# A nanobody against an FCD domain-containing protein

The site on this FCD domain-containing protein from Promineifilum sp. posed a problem of mixed chemistry. Its helices presented aromatic and aliphatic side chains beside charged ones, so a binder had to cover nonpolar surface without stranding a charge away from water. The structures and binding effects described here were computed predictions, not measurements.

Target sequence: VHGKATVINDYWQQGGLNVLSKLVEHPRHLPPDFVEQLLEVRLHLAPAYTRAAVERAGGEVAAFLANASELEPDAPAAFAHFDWQLHHWLTICSGNPIYTLILNGFRGFYEDVARRYFAPAPARHLSARFYGDLRATAELGDGARAEQLCRDVMRASIGVWRAAGRDEYECEAASMPATEE

Starting nanobody sequence: EVQLVESGGGLVQPGGSLRLSCAASGVTGSVLAMGWFRQAPGKGREFVATHVDFDGLDRTNYADSVKGRFTISRDNAGNSVYLQMNSLRAEDTAVYYCLFRVSLDSSGVLSRPYWGQGTQVTVSS

Here is the predicted structure of the unmutated complex.
Amino acid sequence: VHGKATVINDYWQQGGLNVLSKLVEHPRHLPPDFVEQLLEVRLHLAPAYTRAAVERAGGEVAAFLANASELEPDAPAAFAHFDWQLHHWLTICSGNPIYTLILNGFRGFYEDVARRYFAPAPARHLSARFYGDLRATAELGDGARAEQLCRDVMRASIGVWRAAGRDEYECEAASMPATEE
Amino acid sequence: EVQLVESGGGLVQPGGSLRLSCAASGVTGSVLAMGWFRQAPGKGREFVATHVDFDGLDRTNYADSVKGRFTISRDNAGNSVYLQMNSLRAEDTAVYYCLFRVSLDSSGVLSRPYWGQGTQVTVSS
């Protein structure tokens, strides 16, 4: 079969953001690496819109984060919902509506993934520390530090996801070798 | 253009109470953030209280120095924000400014801050 006929999933090569939104409505059909690949894109976008939000509206970012210390430490669903709302708010505060449109394409899906992500305590501990550090940074309007904090936590979250997803992926894909630690 | 009118300032004895009001007009989008800041003579503008109303949830934050004594509230029907100030102290003396931020009609992003002109609060025995 020619390369054009073997260019599998033409919608991956030809589709736009509307296709991406439709794909996440049916998550059981997503390839195994999809969430990790999405997190890699988030690693590039989230530090930027977080910096912009803190520079434009640091006080409002800090106000949103003020209640983060009240999250129940053992409640993955509460963390998932709060994390969605935080990123949504950061894009609104950033002043660039394209960030908001991109993030909204994942409404619902983000929380479903985040519930799995926050199931292990290390994920919740990592984000709780980030929320506190970001609040303090936002109060000062320090965009450069906000960008670095966000980049660091986004990078660390990929590692946490890989560790948790290894077990889940192994159960779903029996052909994947078990990784012993 | 969003315009803010503050009221309710005045002179009060220590331990007394005041209620500040701020009415917004010209709002064409959703009000996403409302707050109070204050500025004492010779000092910079200091955060007092902020309310963020976003995505069906309310978030309220207070400066540590006023927590437990001050309460921010809003009137959904009138686009007004209030600051109830109880147990007032001399160090609460300042000009108090309200702040609104709205969702811009054209893009949905958070607007620049709209500030009122300020109302004087003086706590003196």

Residues were numbered sequentially along each chain, not by an antibody scheme. Every substitution was in the binder, and each variant was compared with the parent sequence, the best design up to that point.

## CDR3 and the target's Glu60

The first variant carried Arg101Ala. In CDR3, Arg101 had formed a salt bridge with target Glu60, hydrogen-bonded to the backbone of target Arg56 and rested against target Ala57. Following this substitution, the complex was predicted to be far less stable. No reliable pose emerged, probably because a methyl group could replace neither the charge nor the reach of arginine.

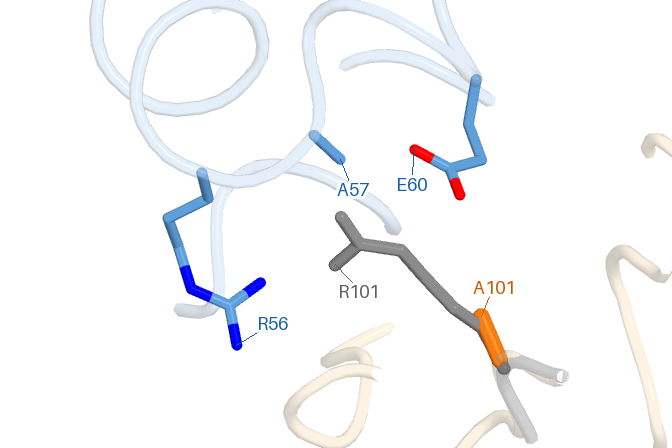
Arg101Ala laid onto the parent's pose near target Arg56, Ala57 and Glu60, with the old side chain gray, the new one orange and target residues blue. In every panel, a dashed line is a polar contact in that particular model; the description keeps to bonds found in a majority of the models.

Val102Ile, Ser107Leu and Pro113Arg were introduced together in CDR3. Of the old residues, only Ser107 had steadily touched the target, at Pro97. With these substitutions, the complex was expected to form much more readily, and the variant became the parent sequence.

The pose shifted. Arg113 took over the contacts with target Arg56 and Ala57 from Arg101, and both arginines paired with Glu60. Leu107 only grazed target Asn104, and Ile102 made no steady contact. Elsewhere, binder Leu99 reached Glu60 and binder Val109 gained target Thr100 and Leu101. The new arginine was a plausible contributor, but no substitution was tested alone.

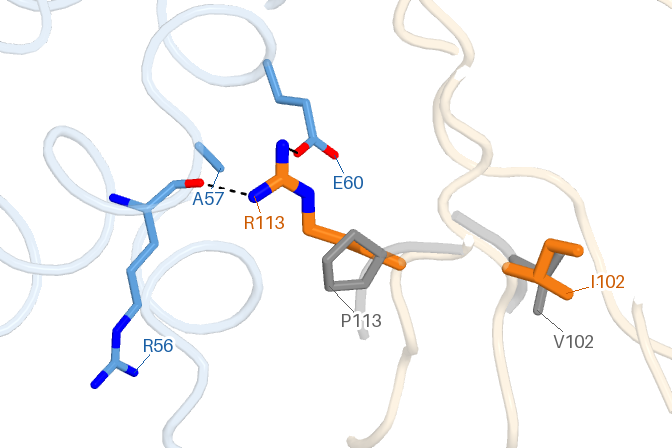
Pro113Arg and Val102Ile, with the old binder laid onto the new pose, near target Arg56, Ala57 and Glu60.

## CDR2 and the surface around the target's Trp89

Phe54Gly removed a CDR2 ring that had packed against target His88, Trp89 and Ile92. The predicted consequence was greatly weakened binding. The variant had no dependable pose, suggesting that this patch needed a substantial side chain over it; glycine may also have loosened the loop.

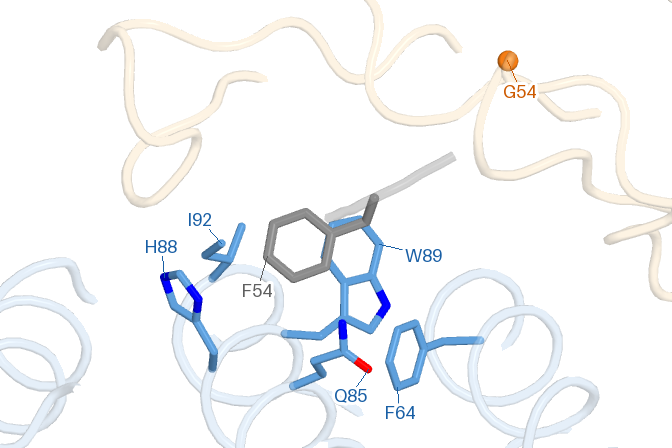
Phe54Gly laid onto the parent's pose beside target Phe64, Gln85, His88, Trp89 and Ile92.

The next variant combined Phe54Ile, Asp58Leu and Arg101Leu. Phe54 had covered the same patch, Asp58 had lacked steady contacts, and Arg101 had paired with target Glu60 while touching Trp89 and Ile92. Following these substitutions, the modelled complex was much less stable. No pose could be trusted. Losing the Arg101 charge was a reasonable suspect, given the alanine result, but the three effects could not be separated.

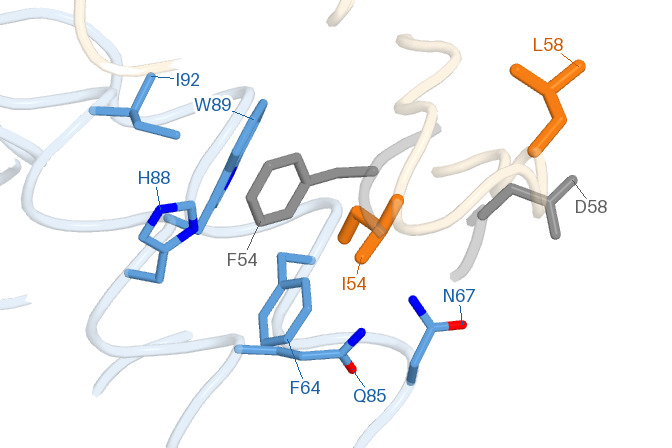
Phe54Ile and Asp58Leu near target Phe64, Asn67, Gln85, His88, Trp89 and Ile92.

Phe54Leu was then combined with Leu57Val and Leu110Ile. Besides the Phe54 contacts, this involved binder Leu57, which lay against target Phe64 and Gln85, and CDR3 Leu110, which lay on target Pro97. With all three in place, the complex was predicted to form far less readily. Its pose was unresolved. Every side chain remained nonpolar, so altered shape was a possible cause, though no single position could be blamed.

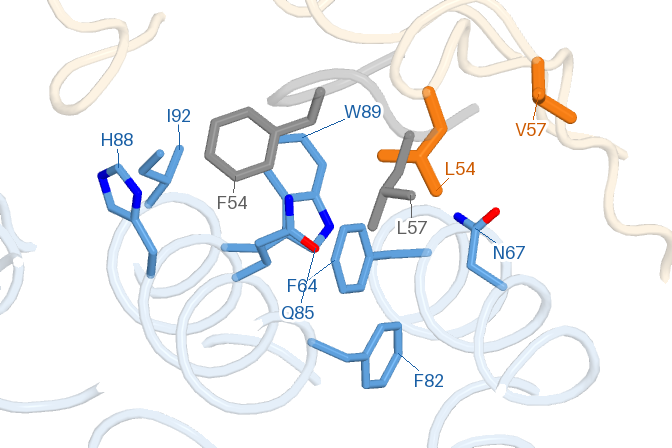
Phe54Leu and Leu57Val laid onto the parent's pose near target Phe64, Asn67, Phe82, Gln85, His88, Trp89 and Ile92.

Val52Ile added one carbon to a CDR2 side chain that had rested on target Trp89. The computed consequence was strengthened binding, and the substitution was carried into the parent sequence. Ile52 kept Trp89 and also reached target Phe64. It probably filled space between the two aromatic residues while preserving the branched shape of valine.

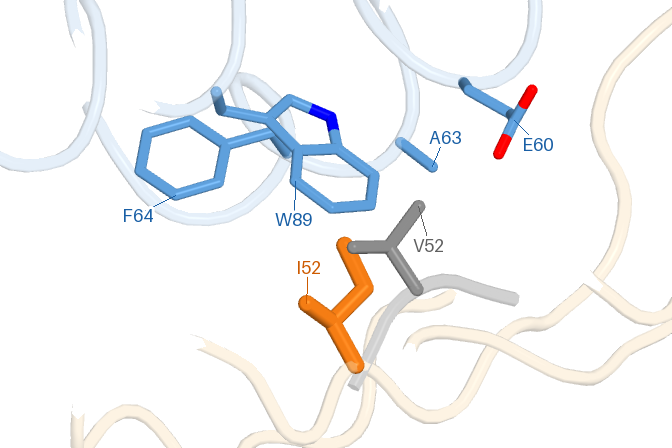
Val52Ile beside target Glu60, Ala63, Phe64 and Trp89.

Asp55Ile replaced a CDR2 carboxylate that had hydrogen-bonded to target Trp84 and His88, packed on His88 and formed a salt bridge with target Arg107. Following the substitution, the complex was predicted to be less stable. Ile55 retained only the packing on His88. A hydrocarbon side chain could neither accept hydrogen bonds nor balance the arginine, which likely explained the loss.

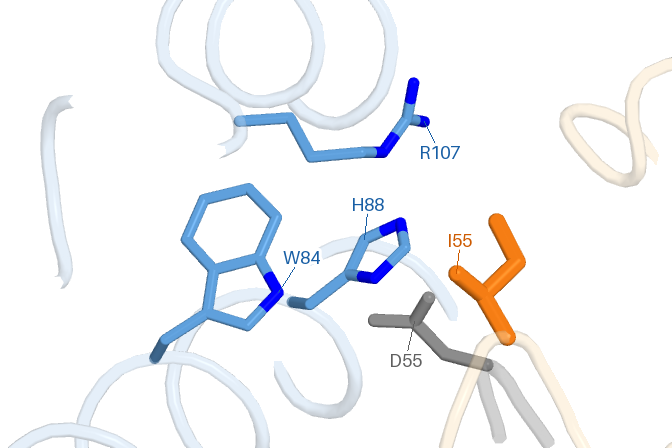
Asp55Ile near target Trp84, His88 and Arg107.

Asp55Leu placed a side chain closer in shape to aspartate among the same target residues, Trp84, His88 and Arg107. With leucine there, the complex was expected to form less readily. Leu55 packed on target Gln85 and His88 and made a backbone hydrogen bond to Gln85, while binder Ile52 and Leu57 gained contacts. These apparently did not repay the loss of the carboxylate's interactions, and Asp55 stayed.

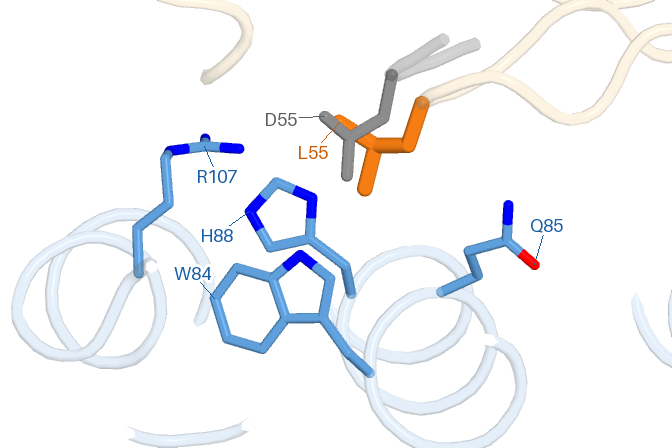
Asp55Leu near target Trp84, Gln85, His88 and Arg107.

## Loop contacts with the target's Arg56, Glu60 and Trp89

Arg113Lys exchanged one cation for another in CDR3. Arg113 had hydrogen-bonded to the target's Arg56 backbone, touched Ala57 and paired with Glu60. The predicted consequence was essentially preserved binding, and the parent sequence was kept. Lys113 held only the backbone hydrogen bond, and binder Arg101 lost contact with target Ile92. A second salt bridge to Glu60 therefore seemed dispensable, at least while position 113 remained positive.

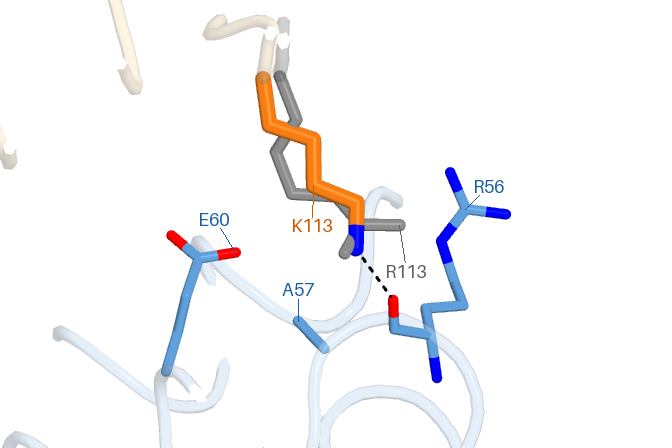
Arg113Lys beside target Arg56, Ala57 and Glu60.

Leu32Phe enlarged a CDR1 residue that had only brushed target Trp89. Following this substitution, the modelled complex was about equally stable, and Leu32 was retained. Phe32 packed on Trp89, but neighboring Ala33 lost its own contact with that ring. One contact may simply have been traded for another.

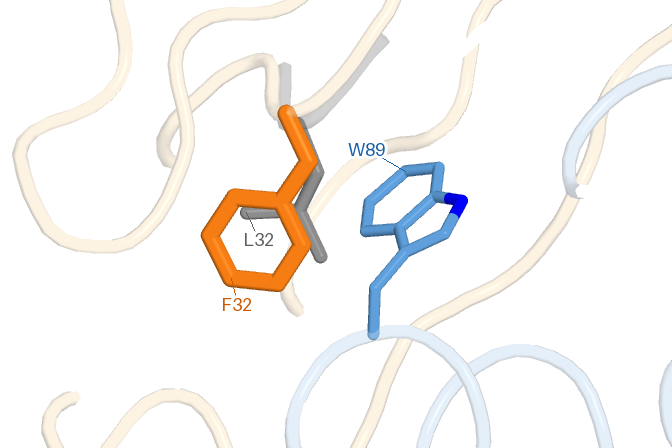
Leu32Phe next to target Trp89.

Phe54His put a smaller, polar ring at the CDR2 position covering target His88, Trp89 and Ile92. With histidine there, the complex was predicted to form less readily. His54 packed on His88 and Trp89 and hydrogen-bonded to His88, but no longer touched Ile92. Binder Asp55 lost its hydrogen bond to His88, and binder Arg101 left Trp89. The polar ring may have competed with Asp55 while suiting the nonpolar patch less well.

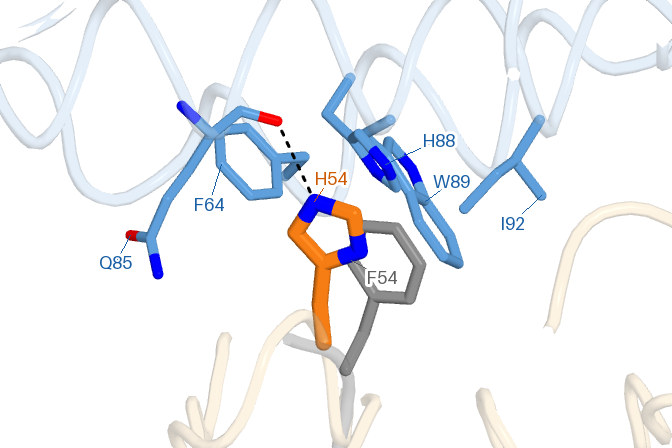
Phe54His near target Phe64, Gln85, His88, Trp89 and Ile92.

Another variant joined Phe54Met and Arg59Asp in CDR2 with Ser111Ala in CDR3. Phe54 had occupied its usual patch, Arg59 had skimmed target Phe64, Asn67 and Phe82, and Ser111 had just reached target Ile92. The computed consequence was much weaker binding. No convincing pose was found. The flexible methionine or the charge reversal could have been responsible, but the contacts did not settle the matter.

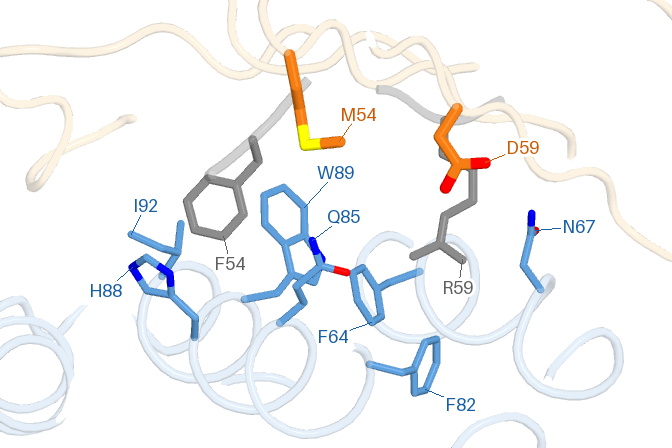
Phe54Met and Arg59Asp laid onto the parent's pose near target Phe64, Asn67, Phe82, Gln85, His88, Trp89 and Ile92.

Leu99Arg introduced a charge at a CDR3 position that had packed against target Glu60. Following the substitution, the complex was predicted to be far less stable. Arg99 did form a salt bridge with Glu60, but binder Phe37 lost target Gly59 and Glu60, and binder Ala33 moved from Trp89 to Glu60. With Arg101 and Arg113 already serving that carboxylate in the parent sequence, another long cation probably crowded the site.

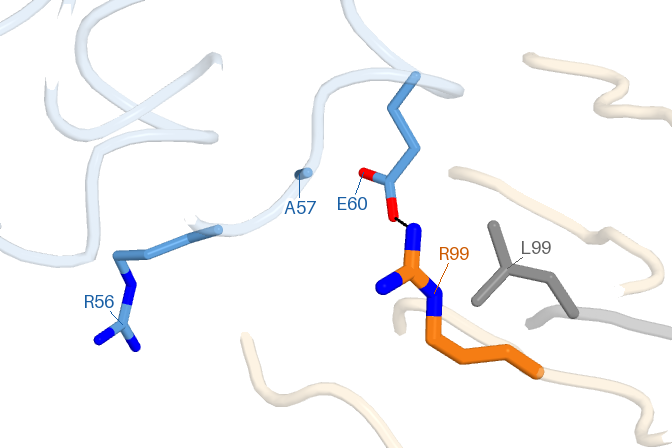
Leu99Arg near target Arg56, Ala57 and Glu60.

## The patches at the target's Pro97 and Trp89

Val109Pro, Leu110Phe and Arg113Asn were made together in CDR3. Val109 had packed on target Pro97, Thr100 and Leu101, Leu110 on Pro97, and Arg113 had engaged target Arg56, Ala57 and Glu60. With these substitutions, the complex was expected to form much less readily. The binder had no well-defined pose. A constrained backbone, a bulkier ring and a lost charge were all possible causes, and none was isolated.

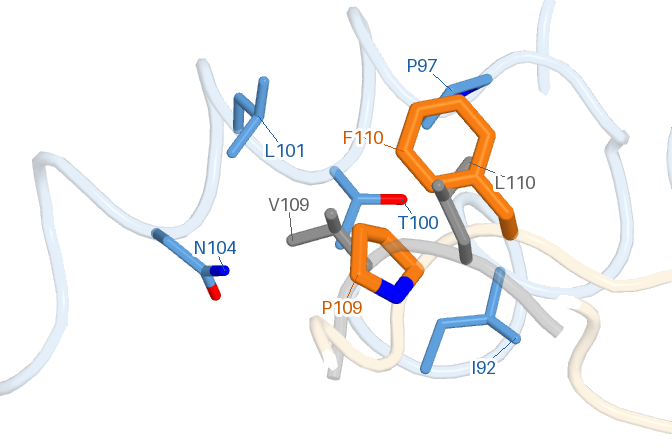
Val109Pro and Leu110Phe near target Ile92, Pro97, Thr100, Leu101 and Asn104.

Phe54Leu was next tested alone, replacing the CDR2 ring on target His88, Trp89 and Ile92. The predicted consequence was roughly preserved binding, so Phe54 stayed. Leu54 kept His88 and Trp89, gave up Ile92, and gained packing and a backbone hydrogen bond with target Gln85. Nonpolar bulk thus seemed to matter more than aromaticity. The earlier triple variant containing Leu54 had probably suffered from Leu57Val, Leu110Ile or the combination.

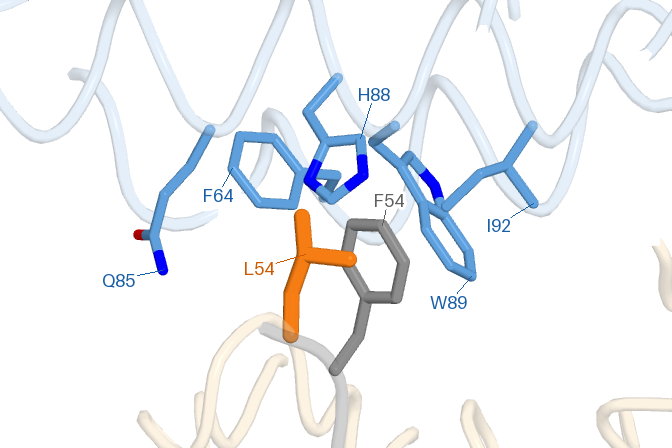
Phe54Leu near target Phe64, Gln85, His88, Trp89 and Ile92.

Ala33Leu extended a CDR1 side chain that had touched target Trp89. Following this substitution, the modelled complex was more stable, and the variant became the parent sequence. Leu33 packed on both Trp89 and target Glu60. Binder Ile52 gained target Ala63, although Phe37 lost Glu60. Leucine likely filled a gap that alanine had left, without adding charge near the glutamate.

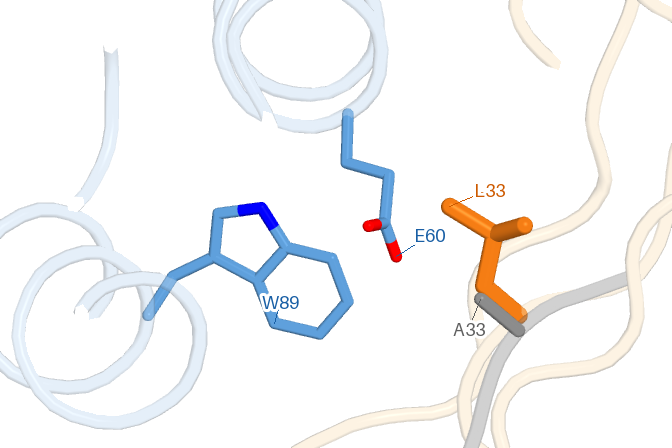
Ala33Leu with target Glu60 and Trp89.

Leu110Val shortened the CDR3 side chain lying on target Pro97. With valine there, the complex was predicted to form about as readily, and the parent sequence was unchanged. Val110 still packed on Pro97, suggesting that either aliphatic residue could supply this contact.

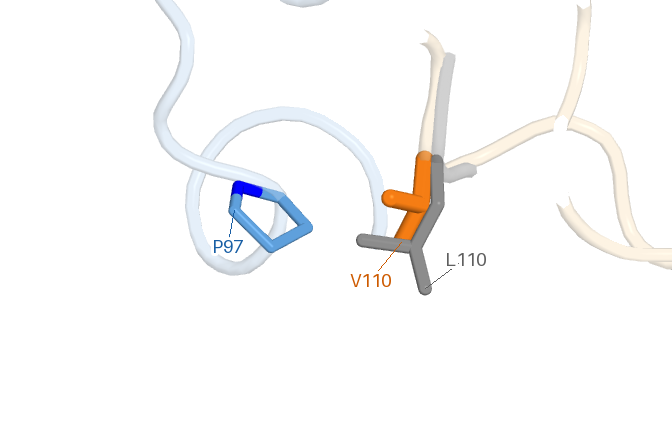
Leu110Val against target Pro97.

## What the target asked of a binder

The best design carried Ala33Leu, Val52Ile, Val102Ile, Ser107Leu and Pro113Arg. It had a confidently modelled interface and was predicted to bind far better than the starting nanobody.

Final sequence: EVQLVESGGGLVQPGGSLRLSCAASGVTGSVLLMGWFRQAPGKGREFVATHIDFDGLDRTNYADSVKGRFTISRDNAGNSVYLQMNSLRAEDTAVYYCLFRISLDSLGVLSRRYWGQGTQVTVSS

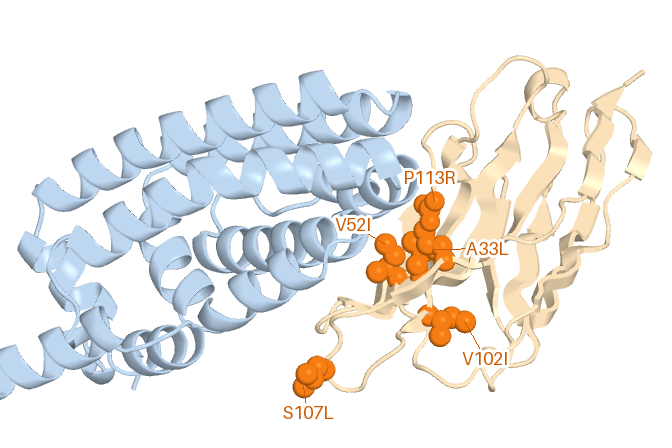
The whole final complex, with the target pale blue, the binder pale orange and side chains that differ from the start as orange spheres.

The predictions favored nonpolar coverage of the target's Phe64, His88, Trp89 and Ile92, supplied by leucine at binder position 33, isoleucine at 52 and phenylalanine or leucine at 54. Beside this patch, they favored binder Asp55 facing target Trp84, His88 and Arg107. Around target Glu60 and the Arg56 backbone, they favored arginine at 101, arginine or lysine at 113, and uncharged leucine at 99.

Binder Val109 and leucine or valine at 110 covered target Pro97. Framework residues completed the interface: Phe37 and Phe47 lay on the helix bearing target Gly59, Asn61 hydrogen-bonded to target Asn67, and Asp64 paired with target Arg135. These framework positions were never varied.

The predictions argued against glycine or histidine at binder position 54, aliphatic residues at 55, alanine at 101 and arginine at 99. An added hydrogen bond or salt bridge was not enough to improve predicted binding when neighboring contacts were lost with it.